A phenylalanine sits on a helix beside a long loop in the target, a PqqD family protein from Streptomyces, and a 64-residue minibinder was modelled against this site. All structures and binding effects described here were computed, not measured.

Target sequence: MSVRDDRHRRPQRAWTRTGDPRHWQLIVQEHPVFGDDRLSLTARGVFAQITAVPVGEVFTASTLAAGTDDDVSVVQAGLAELETHGYLEEAAR

Starting binder: SKKSPAQLRFVSLVYSIIEELSGVISPEEREVIEEKLKAPKMSAKDKYDIFERLLRIQRRYENQ

Co-folded model of the target and the binder:
């Protein structure tokens, strides 16, 4: 019976955009993420994808990678970079 | 193949930015970006390329 395994299963990590409007302005309004030398090209591409996610909506590496040519692990690495540098925060469940 | 919901949202965002830039974007620049948006499975790097192109157009407008 797998009920105990379900109880001990780690939840998939999920993120939302940070609430700082300077981080998530539209590209038309000049956004510092594209000048942030700490970010890889992959992380910048993940940022571009997340810009289309509505404020407050939760996303995961799996939902962002779905239907793309990217492995989930590549997206996860980009998300980790963005979180490290203050662009993302973990979502409350 | 069919685009995912996340891919469709990205396409919608790009078109909204193109409309914001409609006074400065050339038909040729628009066509290049629209052709890239036709890809059914856009990678993160593809999306960065599109955003970088849009940023260059915006900077041209702001510097003139």
């Amino acid at each position: 019976m797998s009920v105990r395994d379900d109880r001990h299963r780690r939840p998939q990590r999920a993120w939302t955009r940070t609430g700082d409007p300077r981080h998530w302005q539209l590209i038309v309004q000049e956004h510092p993420v594209f000048g942030d030398d700490r970010l890889s090209l992959t992380a910048r591409g993940v940022f571009a994808q997340i810009t289309a996610v509505p404020v407050g909506e939760v996303f995961t590496a799996s939902t962002l990678a779905a239907g793309t040519d990217d492995d989930v692990s590549v997206v996860q690495a980009g998300l980790a970079e963005l979180e490290t540098h203050g662009y993302l925060e973990e979502a409350a469940r | 193949s069919k685009k995912s919901p996340a891919q469709l949202r990205f396409v919608s965002l790009v078109y909204s930015i193109i409309e914001e830039l409609s006074g400065v974007i050339s038909p040729e620049e628009r066509e290049v970006i629209e052709e890239k948006l036709k890809a059914p499975k856009m990678s993160a790097k593809d999306k960065y390329d599109i955003f970088e192109r849009l940023l260059r157009i915006q900077r041209r407008y702001e510097n003139q």

That phenylalanine, target Phe34, met Tyr48, Phe51 and Leu55 from the binder's third helix. The binder's first helix lay across target Ala48 to Ala52, and a binder loop approached target Gly67 to Asp70. Each variant was made from and compared with the template, meaning the best design so far.

Met42Leu+Ser43Lys ranked worse than the starting template. Both original loop residues only grazed the target, Met42 at Thr68 and Ser43 at Asp69 and Asp70. The variant could not be placed reliably, and such light contacts do not explain why.

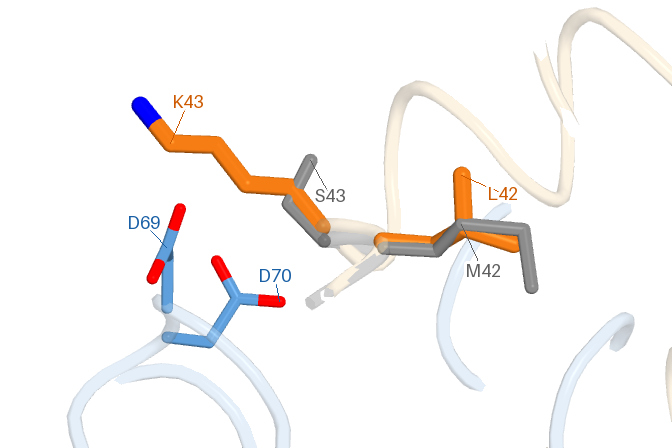
Ser43Lys and Met42Leu near target Asp69 and Asp70, with old side chains gray, new ones orange and target residues blue. Only one of the repeated predictions is pictured each time, with dashes for its possible hydrogen bonds; the discussion ignores those that don't recur across predictions.

Leu55Ile was predicted to boost binding and became the template. Isoleucine kept leucine's packing against target Phe34 and added His31, although binder Ser4 lost its hydrogen bond to the backbone of target Ala66. Branching closer to the backbone may fit the space between those rings better.

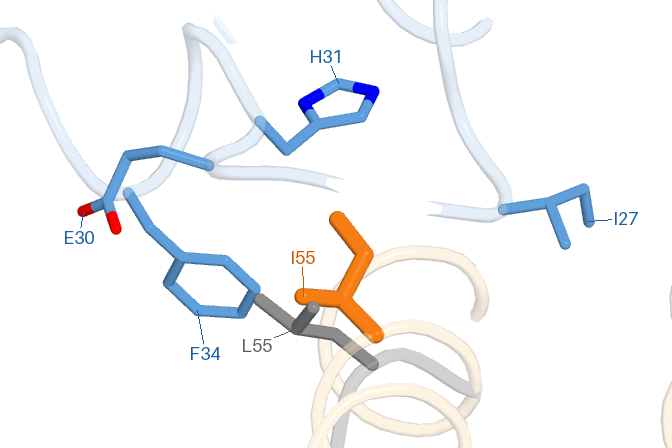
Leu55Ile with target Ile27, Glu30, His31 and Phe34.

Ala6Gln strengthened the modelled interaction and was kept. In the first helix, alanine had made no lasting contact, whereas Gln6 hydrogen-bonded through its backbone to target Gln49, and the binder's Ser4 bond returned. Since alanine has the same backbone groups, the benefit may have come from how the helix settled.

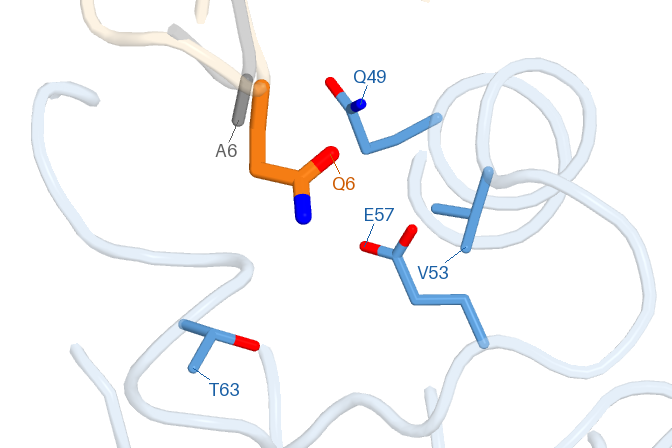
Ala6Gln with target Gln49, Val53, Glu57 and Thr63.

Leu13His+Tyr48Glu was superior by the score, and both changes were carried forward. His13 retained leucine's packing against target Thr51 and Ala52 while hydrogen-bonding to Thr51's side chain and backbone, which a leucine side chain cannot do. Glu48 lay against target Phe34, Leu41 and Arg44, as tyrosine had. Binder Leu21 also gained contact with target Ile27, and binder Ile55 with target Leu26. The histidine bonds are a plausible cause, but neither change was tested alone.

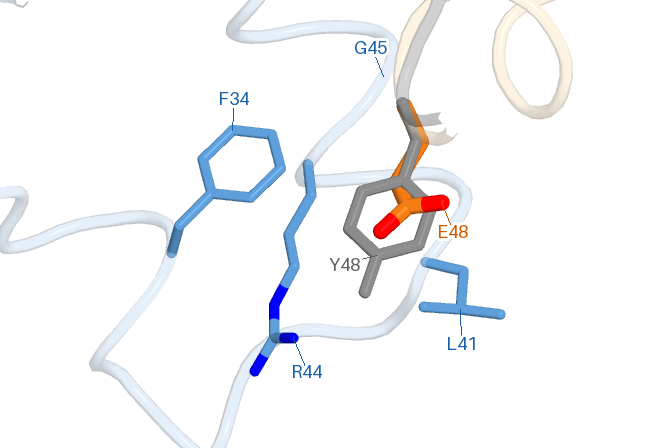
Tyr48Glu with target Phe34, Leu41, Arg44 and Gly45.

Pro40Met+Glu48Ile ranked far worse and was dropped. Pro40 had brushed target Gly67, while methionine found no stable partner, and Ile48 lost target Leu41. The binder shifted, breaking the backbone hydrogen bond between its Lys41 and target Asp69. Either a loop loosened by losing proline or a poorly fitting isoleucine could be responsible.

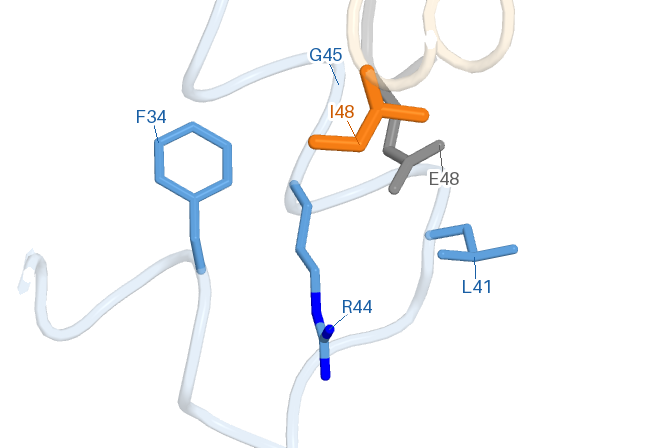
Glu48Ile with target Phe34, Leu41, Arg44 and Gly45.

Gln6Ala+Glu48Asp was predicted to diminish binding, so the template stayed. Alanine gave up Gln6's hydrogen bonds to target Gln49 and the Thr63 backbone, and the shorter Asp48 no longer reached target Phe34. Binder Asp48 and Glu52 both formed salt bridges with target Arg44, but these apparently did not make up for the losses.

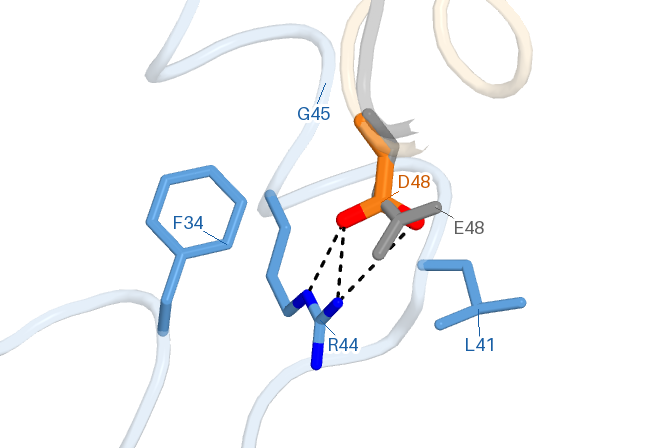
Glu48Asp with target Phe34, Leu41, Arg44 and Gly45.

Gln58Arg ranked about the same and was not adopted. From the third helix, glutamine had hydrogen-bonded to target His31 and the backbones of Leu26 and Val28. Arginine simply rested against target Gln29. The contacts do not explain why losing that network cost so little.

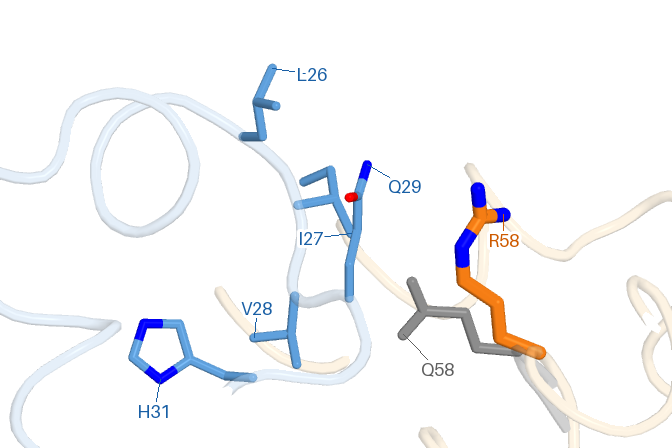
Gln58Arg with target Leu26, Ile27, Val28, Gln29 and His31.

Glu62Leu left the modelled interaction essentially unchanged, and the template stood. Near the binder's C-terminus, glutamate's hydrogen bond to the backbone of target Gln29 gave way to leucine packing against target Ile27 and Val28. This looks like an even trade of polar for hydrophobic contact.

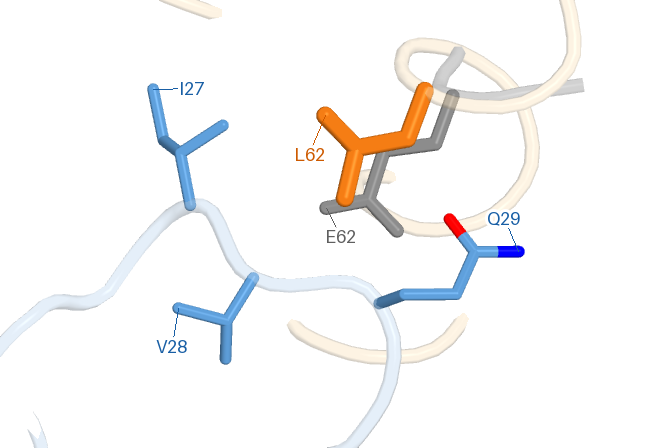
Glu62Leu with target Ile27, Val28 and Gln29.

Arg9Glu+His13Tyr was far inferior by the score and was discarded. No dependable binding arrangement emerged. In the template's first helix, Arg9 lay against target Pro54 and formed a salt bridge with Glu57, so a glutamate there might be repelled. Tyrosine might also be too large for histidine's place at target Thr51. The two effects cannot be separated.

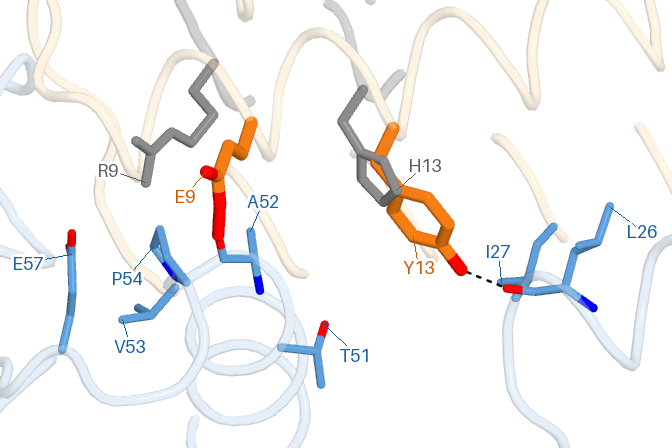
Arg9Glu+His13Tyr with target residues including Thr51, Ala52, Pro54 and Glu57.

Arg56Asn made no appreciable difference to predicted binding and was left out. Neither side chain at this third-helix position touched the target consistently, which fits the neutral result.

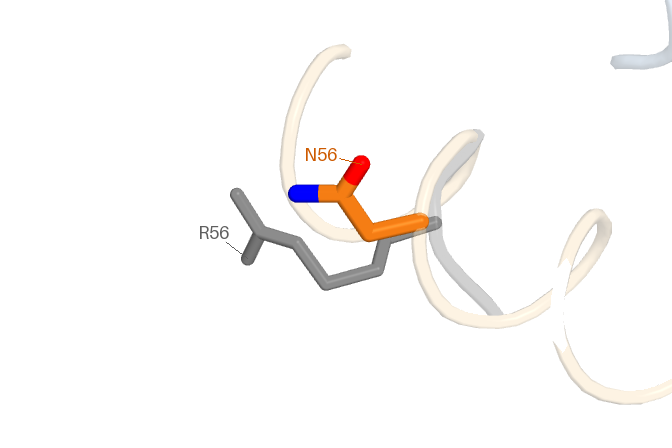
Arg56Asn, with no target residue near enough to draw.

With Arg9Met+Lys41His, the modelled interaction got much weaker, and the template was retained. The variant's placement was uncertain. Methionine cannot replace arginine's salt bridge to target Glu57, and histidine may have disturbed the loop where Lys41 lay along target Gly67 and Thr68. Both variants lacking Arg9 fared badly, which suggests that it matters, though each carried another change.

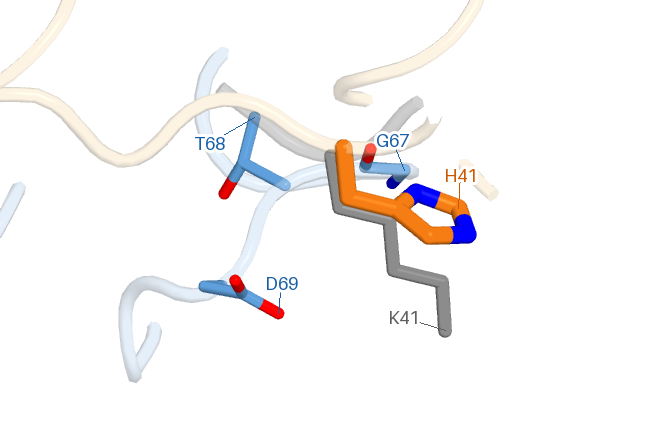
Lys41His, laid onto the template's pose, with target Gly67, Thr68 and Asp69.

Glu48Phe+Gln58Arg ranked about level with the template and did not replace it. Phe48 covered target Phe34, Leu41 and Arg44 just as glutamate had, while Arg58 touched target Ile27 and Gln29 without glutamine's hydrogen bonds. Because Gln58Arg alone was neutral, binder position 48 probably does not need a negative charge.

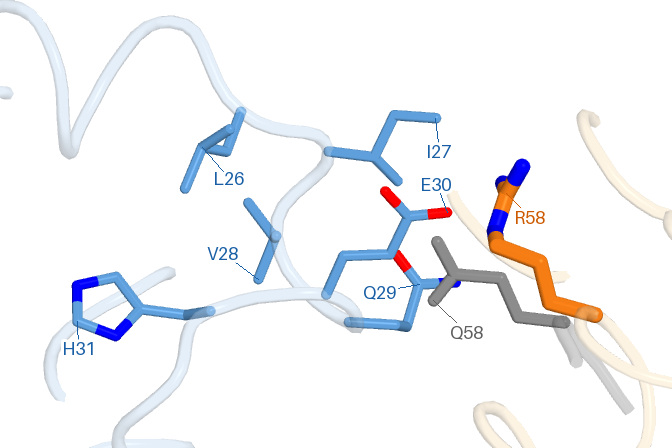
Gln58Arg with the target stretch from Leu26 to His31.

Ala44Tyr was comparable by the score and was not kept. In the third helix, alanine sat against target Gly45 and made a backbone hydrogen bond to Asp70. Tyrosine preserved both and reached further, to target residues including Val46, Leu64 and Val75. However, binder Lys41 lost its bond to target Asp69, and binder Lys47 its packing on target Gln49, perhaps cancelling the gain.

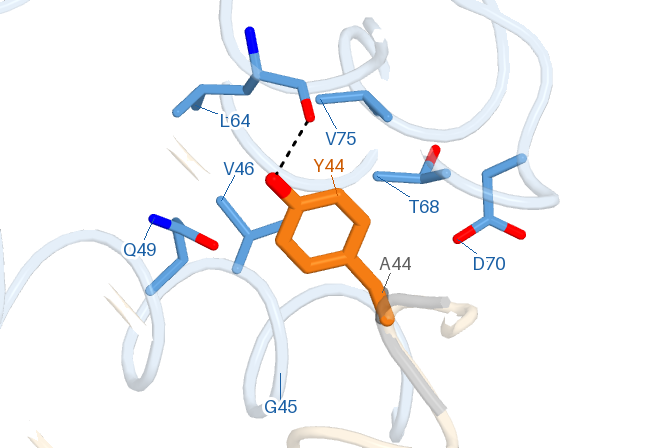
Ala44Tyr with target Gly45, Val46, Gln49, Leu64, Thr68, Asp70 and Val75.

Phe51Ile was predicted to diminish binding sharply and was rejected. The ring had spanned target Leu26, Phe34, Ala48 and Thr51, whereas isoleucine reached only Phe34 and Ala48. Binder Leu21 and Ile55 also lost packing against the target's long loop. Hydrophobicity alone therefore seems insufficient here, and the ring's size and flat shape probably matter.

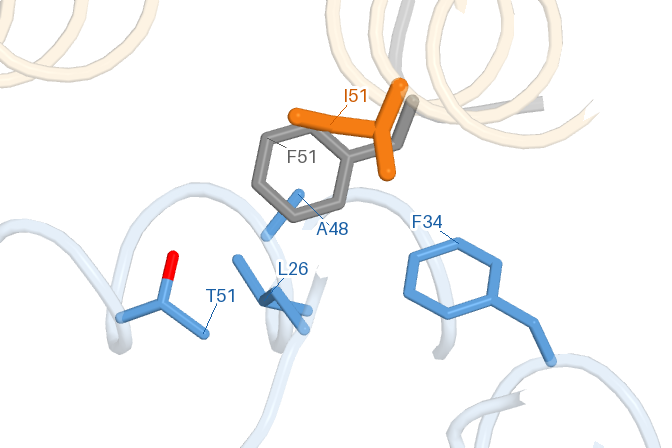
Phe51Ile with target Leu26, Phe34, Ala48 and Thr51.

Glu48Gln+Phe51Tyr ranked far worse, leaving the template in place. Both original residues had packed against target Phe34, but the variant gave no trustworthy complex to compare. Burying tyrosine's hydroxyl in a largely nonpolar site could be costly, although the glutamine may share the blame.

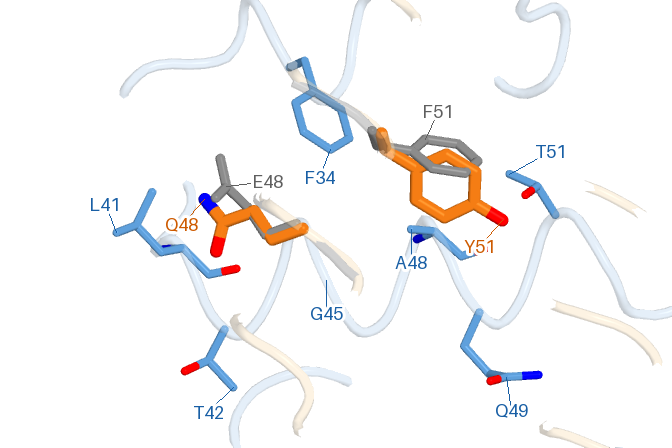
Phe51Tyr and Glu48Gln, laid onto the template's pose, with target residues including Phe34, Leu41, Arg44, Ala48 and Thr51.

Ile17Glu weakened the modelled interaction and was set aside. From the first helix, isoleucine had contacted target Leu26 and Ile27. Glutamate kept only Leu26, and the bond from binder Lys41 to target Asp69 disappeared. A carboxylate probably suits this greasy patch poorly, since it would shed water without gaining a polar partner.

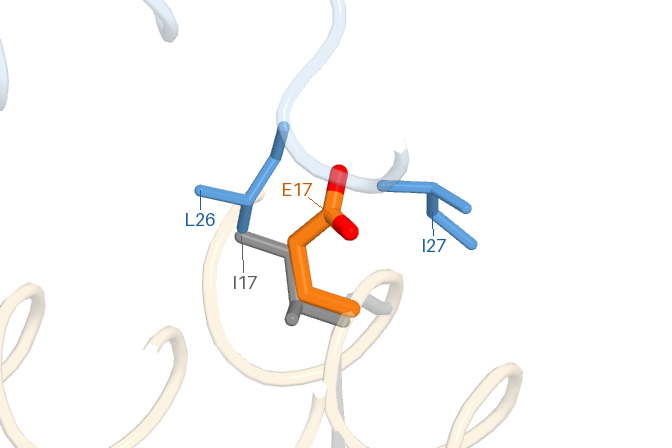
Ile17Glu with target Leu26 and Ile27.

The best design overall carried Ala6Gln+Leu13His+Tyr48Glu+Leu55Ile. It ranked far better than the start, and its interface was predicted with confidence.

Final binder: SKKSPQQLRFVSHVYSIIEELSGVISPEEREVIEEKLKAPKMSAKDKEDIFERLIRIQRRYENQ

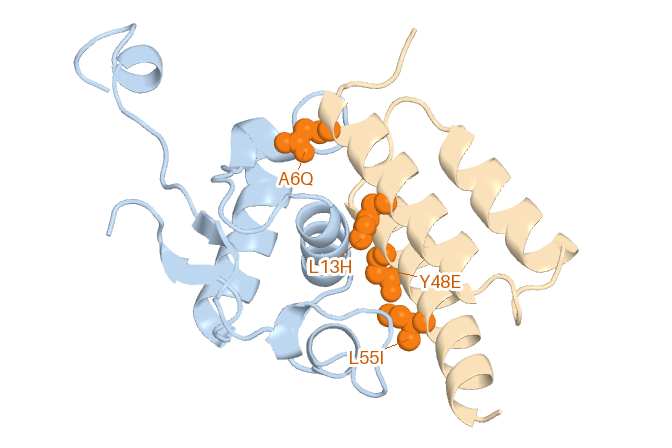
The final complex, with the target pale blue, the binder pale orange and side chains that differ from the start as orange spheres.

For this target, the predictions favor a hydrophobic centre on the binder: phenylalanine at 51 spanning target Leu26, Phe34, Ala48 and Thr51, isoleucine at 55 against target His31 and Phe34, and a nonpolar residue such as isoleucine at 17 against target Leu26 and Ile27. Single changes support each of these.

Around that centre, they favor polar partners on the binder's first helix: Gln6 near target Gln49 and Thr63 and, on the less certain evidence of paired changes, His13 at target Thr51 and Arg9 opposite target Glu57. Binder position 48 appears to want a side chain that reaches target Phe34, Leu41 and Arg44 together, as glutamate and phenylalanine both did. Binder positions 44, 56, 58 and 62 tolerated the changes tried without improving, even when contacts were added.

The predictions argue against replacing the binder's Phe51 ring with a smaller branched side chain or putting an acid at 17. More tentatively, they also disfavor removing Arg9 or altering the binder loop from Pro40 to Ser43.